Researcher: The target is a nuclear transport factor 2 family protein from Aestuariivirga sp., possibly just one domain of it.

Its sequence is: MGLDPVALVVSYHKALNRYDAEEVKRFFAPDARYLSPGVNGAIAGRDAIIAAFSAYFAEHPDQHAVDESIVALNPCAARSVWRLAATSTSTGEAYERRGTETVTFDESGLIVSVVVEDQ

The starting design is a 93-residue minibinder: SLKMQRKKKKLIKVLEIIIKLKKHLGMDSSEYEELLKAVKANENFTLRDAFDGMRYVKKALKEIDDKLDENPDDEEGQALERELDEAIYDMIA

Computed backbone of the complex, before any changes:
Amino acid sequence: MGLDPVALVVSYHKALNRYDAEEVKRFFAPDARYLSPGVNGAIAGRDAIIAAFSAYFAEHPDQHAVDESIVALNPCAARSVWRLAATSTSTGEAYERRGTETVTFDESGLIVSVVVEDQ
Amino acid sequence: SLKMQRKKKKLIKVLEIIIKLKKHLGMDSSEYEELLKAVKANENFTLRDAFDGMRYVKKALKEIDDKLDENPDDEEGQALERELDEAIYDMIA
């Protein structure tokens, strides 16, 4: 089985930057987990993850991320060093975030785990 | 405001790169050329205008990404896409 986890992360991040929730959903395994700072525990399950993304996109309609690097950790995982900018519609304030994201795939190429660490 | 004038200037840059990239890829750029003219003429650019512009930018990203995926060896197209990503980021930040 020949996955290209770097290419998969590139495609996943492009879908996020386009706010194509249906396309983003197709990247995830049904029981995937999403972990990030400020989340008490993990978001469990594809439907919950997509709901969270949809809420975030509605509040930040201009959000955009740039990957400074993406490297394979193993045949089924890659890590991105990223920058993100967004404007909150409720406050009108722009902000930036930086961090890393580790994405792990199952044998079929679906995301089973995303771990976000803010800097 | 001065903040909105900066955003207008940055959106103009983003649209110029989109037009250049669409032309490089053999795609119709006319919708974005008209948008560019409208943005340049808008003397009262607002945050709403910036969000409206970003909606068009996100649409263009899909079209461009699909075309670039068809031609993975297009180094010039990939370089222009990286320039576009940086310009979009700079406009928001």

Where on the target does it sit?

Modeller: The site spans target helices carrying Lys14 and Arg18, a loop with Pro61 and Asp62, and strands bearing His64, Val66, Arg83 to Thr87, and Glu96. The binder meets it mainly with helices 3 and 4. All structures and changes in binding here are computed, not measured.

Researcher: What does the binder mutation I92V do?

Modeller: Predicted binding is improved, and this variant becomes the baseline. On helix 4, isoleucine rests against the target's Asp62, His64, Ala85 and Ala86. Valine keeps all but His64, which suggests that a slightly smaller branched side chain fits more comfortably.

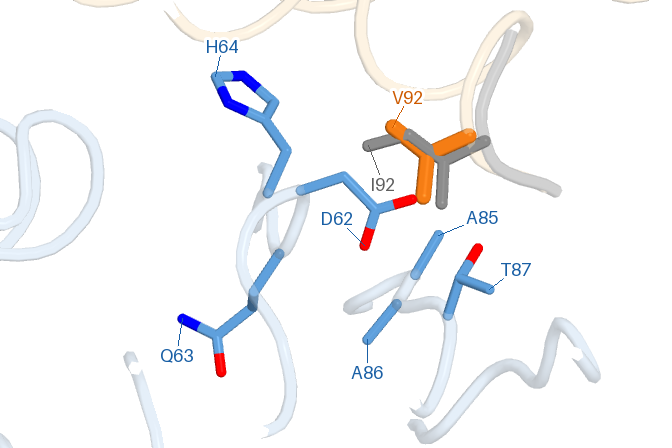
I92V, with the old side chain in gray, the new in orange, and target residues including Asp62, His64, Ala85 and Ala86 in blue. Here and below, any dashes link polar atoms that lie close in one sampled model; the text goes by what most predictions agree on, which may be fewer bonds.

Researcher: What about R55K with D65E?

Modeller: The pair is predicted to improve binding, and both helix 3 mutations are kept. Neither residue at 55 makes a lasting target contact. Glu65, like the aspartate, touches target Lys14 and forms a salt bridge with Arg18. Its longer reach may ease that pairing, but the mutations' effects cannot be separated.

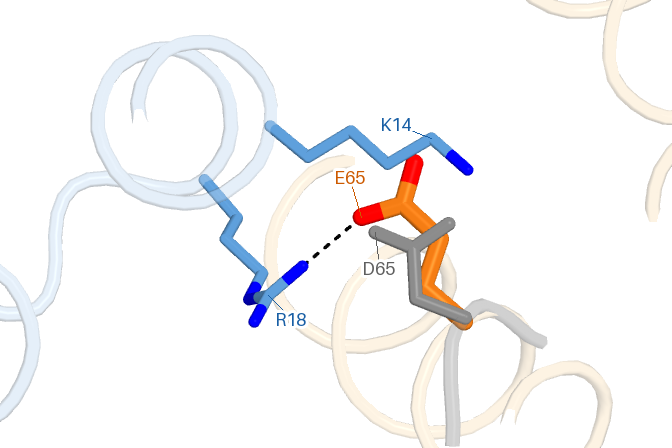
D65E beside target Lys14 and Arg18.

Researcher: And E81Y?

Modeller: It improves predicted binding and joins the baseline. On helix 4, a salt bridge to target Lys14 gives way to tyrosine packing, perhaps with the ring lying along the lysine's hydrocarbon stem. Binder Lys58 also shifts its hydrogen bonding from the target backbone at Asn17 and Gln63 to that of Pro61.

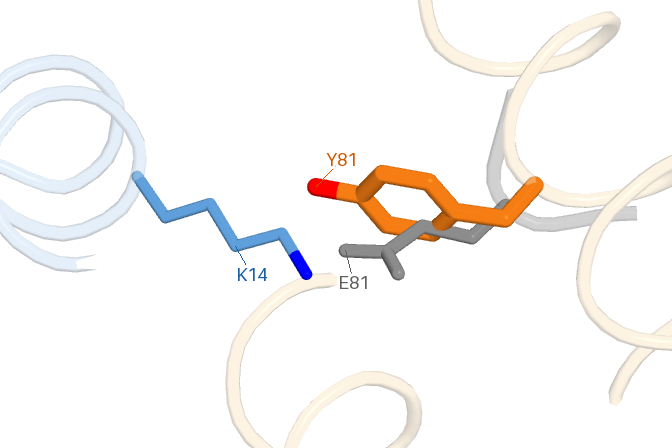
E81Y beside target Lys14.

Researcher: How do Y81L and E86Q fare together?

Modeller: Predicted binding is sharply reduced, so the baseline stands. Leu81 loses touch with target Lys14, while Gln86, also on helix 4, trades a salt bridge to target Arg83 for a hydrogen bond. Binder Lys58 reverts to its earlier partners, and Asp85 loses a backbone hydrogen bond with target His64. Either mutation could be responsible.

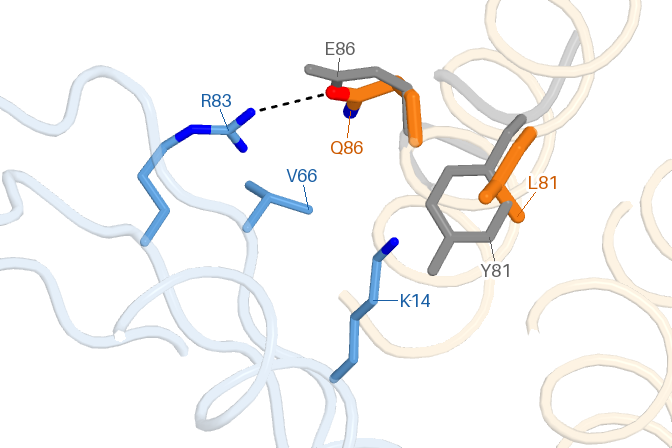
Y81L and E86Q with target Lys14, Val66 and Arg83.

Researcher: What happens with K62Q?

Modeller: It is predicted to impair binding. Lys62 on helix 3 lies against target Arg18, so removing its like charge might seem helpful, and glutamine retains the packing. However, binder Leu61 loses its own contact with that arginine, which may outweigh any relief.

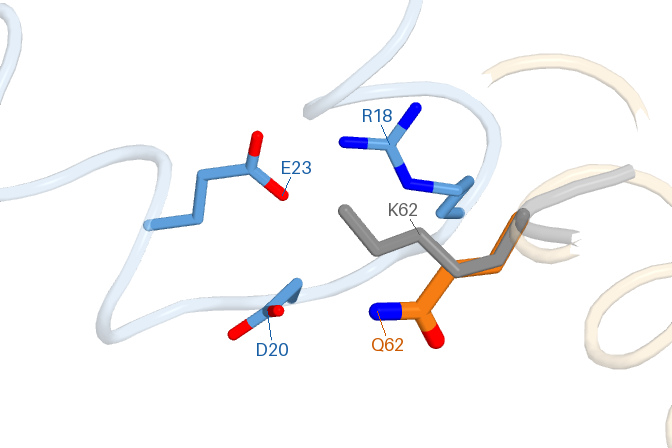
K62Q with target Arg18, Asp20 and Glu23.

Researcher: And E65Y?

Modeller: Predicted binding is greatly reduced. Tyrosine still touches target Lys14 and adds a hydrogen bond to Ser11, but gives up both packing and the salt bridge with Arg18. This positive patch seems to prefer an acidic partner.

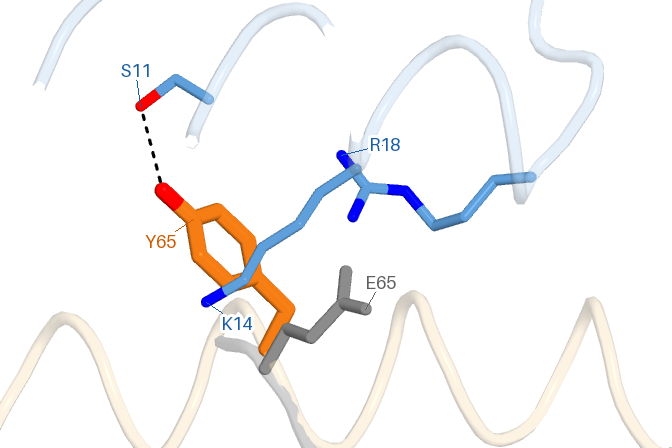
E65Y with target Ser11, Lys14 and Arg18.

Researcher: What does L47Q do?

Modeller: Predicted binding is essentially unchanged, and the baseline keeps leucine. Either side chain at this helix 3 position leans on target Thr87, so the contact apparently does not demand a hydrophobic residue.

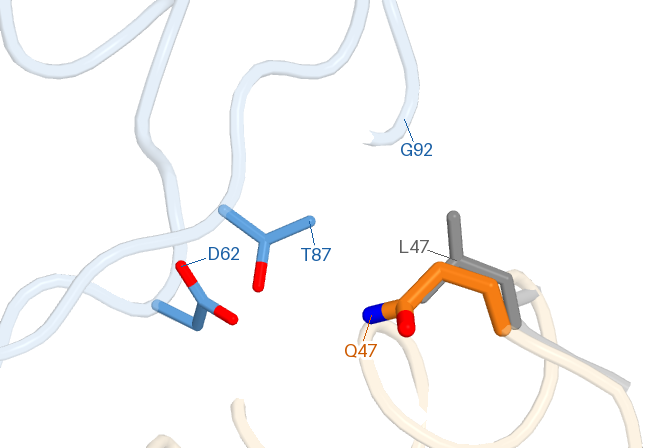
L47Q with target Asp62, Thr87 and Gly92.

Researcher: How about M54F?

Modeller: That is predicted to impair binding severely. Met54 on helix 3 contacts target Asp62, and phenylalanine reaches Pro61 as well. Although further contacts appear elsewhere, the backbone hydrogen bond between binder Asp85 and target His64 disappears. A rigid ring may disturb a fit that flexible methionine accommodates.

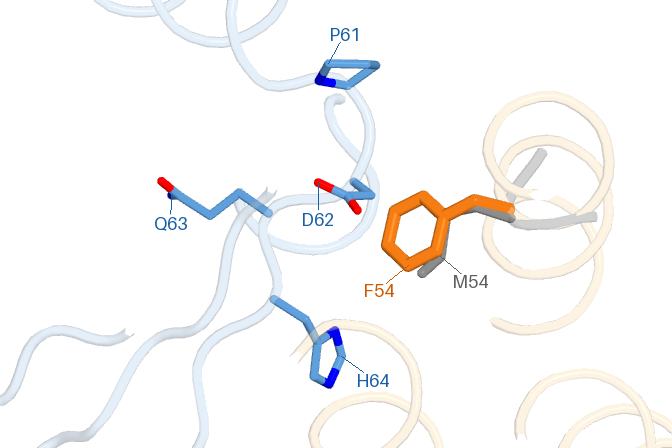
M54F with target Pro61, Asp62, Gln63 and His64.

Researcher: What of Y81F together with Y89F?

Modeller: Predicted binding is reduced. Both helix 4 rings keep their target partners: Lys14 for position 81, and Val66, Arg83, Leu84, Ala85 and Glu96 for position 89. Without a hydroxyl, though, Phe89 cannot hydrogen bond to Glu96. That is a plausible cost, but position 81 may contribute too.

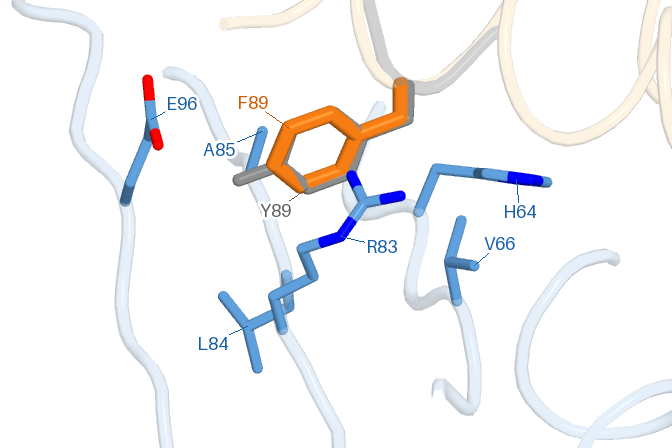
Y89F with target Val66, Arg83, Leu84, Ala85 and Glu96.

Researcher: And L61M with A93Q?

Modeller: Together they strongly reduce predicted binding. On helix 3, Leu61 touches target Arg18, whereas methionine meets His64 instead. At the binder's C-terminus, Gln93 replaces alanine's packing against target Glu96 with a hydrogen bond. The new contacts may be poor substitutes, though neither mutation is isolated.

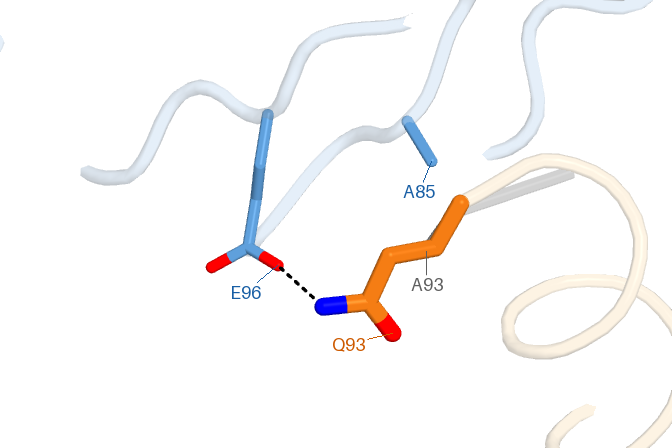
A93Q with target Ala85 and Glu96.

Researcher: What does Y89S do?

Modeller: Predicted binding is reduced by a wide margin. Serine makes a hydrogen bond to target Arg83, but tyrosine's broad packing across the strands and its bond to target Glu96 are gone. So small a side chain probably leaves that surface uncovered.

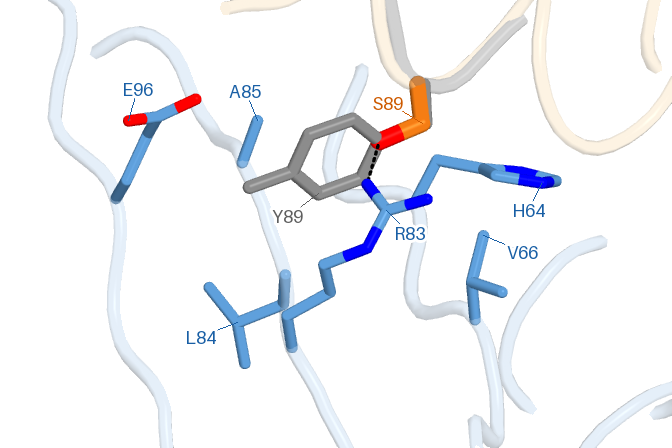
Y89S with target Val66, Arg83, Leu84, Ala85 and Glu96.

Researcher: How does A93Y fare?

Modeller: It is predicted to impair binding. Alanine touches only target Glu96, while tyrosine adds Ala85, Ala94 and Tyr95. Binder Lys58 also changes backbone partners, hinting that the bulk shifts the binder, but the contacts do not clearly explain the loss.

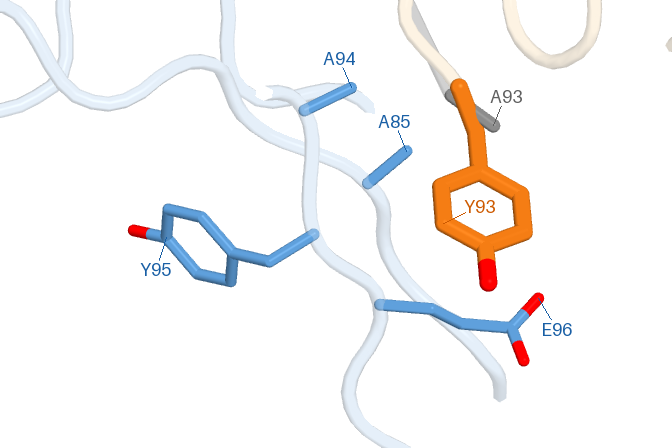
A93Y with target Ala85, Ala94, Tyr95 and Glu96.

Researcher: And V92A?

Modeller: This variant reduces predicted binding. Alanine still meets target Asp62 and Ala85 but no longer reaches Ala86, and binder Asp85 loses its backbone hydrogen bond with target His64. Alanine seems too small here, just as isoleucine seems a little large.

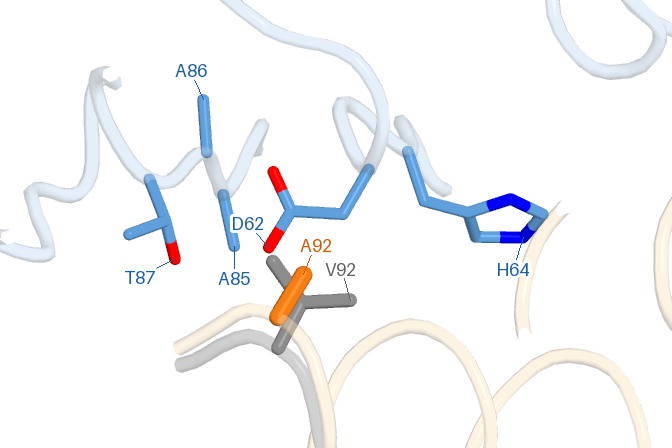
V92A with target Asp62, Ala85 and Ala86.

Researcher: What about V92H?

Modeller: Predicted binding is much reduced. Histidine retains valine's packing partners and adds hydrogen bonds to target Asp62 and Thr87. Yet binder Leu47 parts from target Thr87, and binder Ala93 from target Glu96, as though the larger polar ring displaces its neighbours.

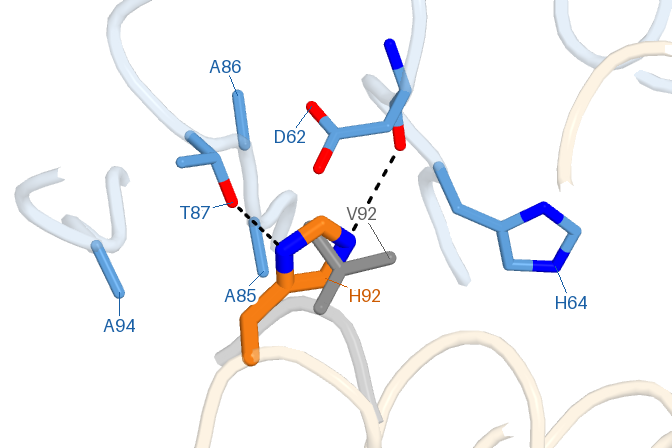
V92H with target Asp62, Ala85, Ala86 and Thr87.

Researcher: What happens with D85F and E86A?

Modeller: They are predicted to impair binding heavily. On helix 4, Phe85 lies against target His64 and Val66 but forfeits aspartate's hydrogen bonding to His64, while Ala86 cannot form the salt bridge to target Arg83. Binder Leu47 and Tyr81 lose their packing too. Polar pairing probably matters here, though each mutation's share is unknown.

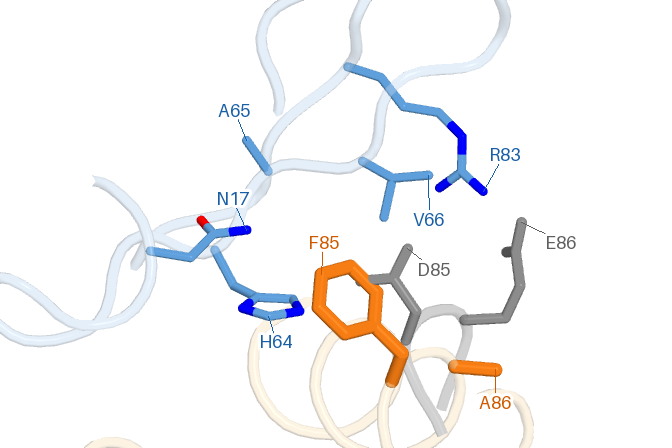
D85F and E86A with target His64, Val66 and Arg83.

Researcher: And K22F with K37E?

Modeller: They leave predicted binding about the same and are not carried forward. These positions, on binder helices 1 and 2, have no persistent contact with the target before or after, which likely explains the indifference.

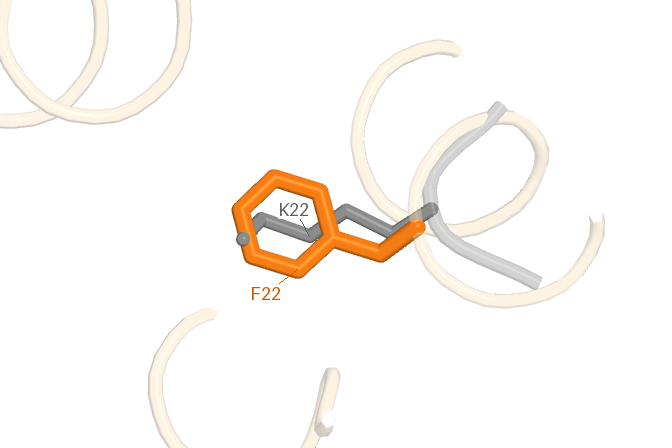
K22F, with no target residue near enough to be drawn.

Researcher: What does E65Q do?

Modeller: Predicted binding is reduced. Glutamine preserves packing with target Lys14 and Arg18, but the salt bridge to Arg18 becomes a hydrogen bond, and binder Leu61 slips off that arginine. Since the two side chains are similar in shape, the negative charge appears to matter.

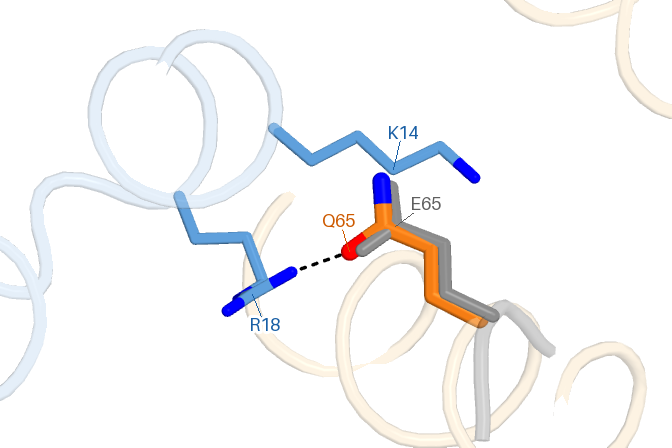
E65Q beside target Lys14 and Arg18.

Researcher: How about L61A with Y89F?

Modeller: The combination is predicted to impair binding greatly. Ala61 falls short of target Arg18, and Phe89 again keeps its packing without the hydrogen bond to target Glu96. The loss exceeds that of Y81F with Y89F, suggesting a role for Leu61, though no variant changes it alone.

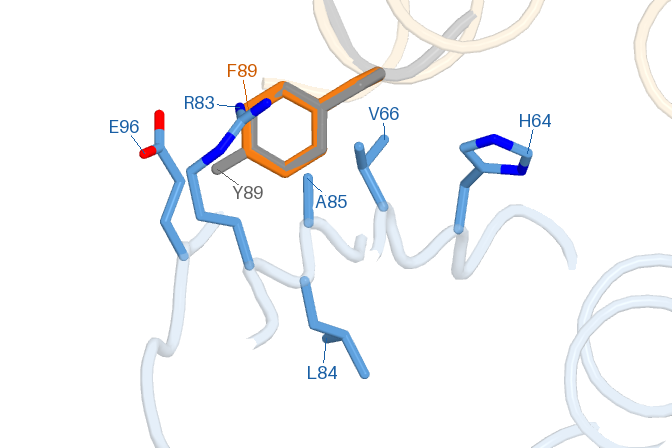
Y89F among target Val66, Arg83, Leu84, Ala85 and Glu96.

Researcher: Which design comes out best overall?

Modeller: The one carrying I92V, R55K, D65E and E81Y. Its predicted binding is greatly improved over the start, and its interface is modelled with confidence.

Its sequence is: SLKMQRKKKKLIKVLEIIIKLKKHLGMDSSEYEELLKAVKANENFTLRDAFDGMKYVKKALKEIEDKLDENPDDEEGQALYRELDEAIYDMVA

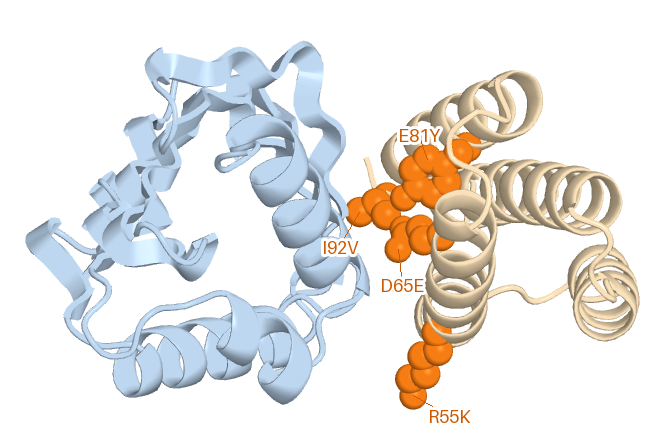
The whole final complex, with the target in pale blue, the binder in pale orange, and side chains that differ from the start as orange spheres.

Researcher: So what does this target want from a binder?

Modeller: On binder helix 4, the predictions favor tyrosine at 89, covering the strands and bonding to target Glu96, and valine at 92 over isoleucine, alanine or histidine. At 81 they prefer tyrosine to glutamate against target Lys14. Asp85 and Glu86 seem worth keeping as partners for target His64 and Arg83, though that evidence comes from paired mutations.

On helix 3, they favor glutamate at 65 to pair with target Arg18, with binder Lys62 and probably Leu61 packed against the same arginine. Methionine suits 54 better than phenylalanine. Binder Phe51 contacts target Pro61, Asp62, Thr87 and Thr89, but its preferences are untested, while position 47 tolerates glutamine.

The predictions argue against bulky rings at 54, 92 and 93, a small residue at 89, and removing the charge at 62 or 65. They also caution against chasing extra contacts, since several variants gain some while disturbing others, and their predicted binding falls.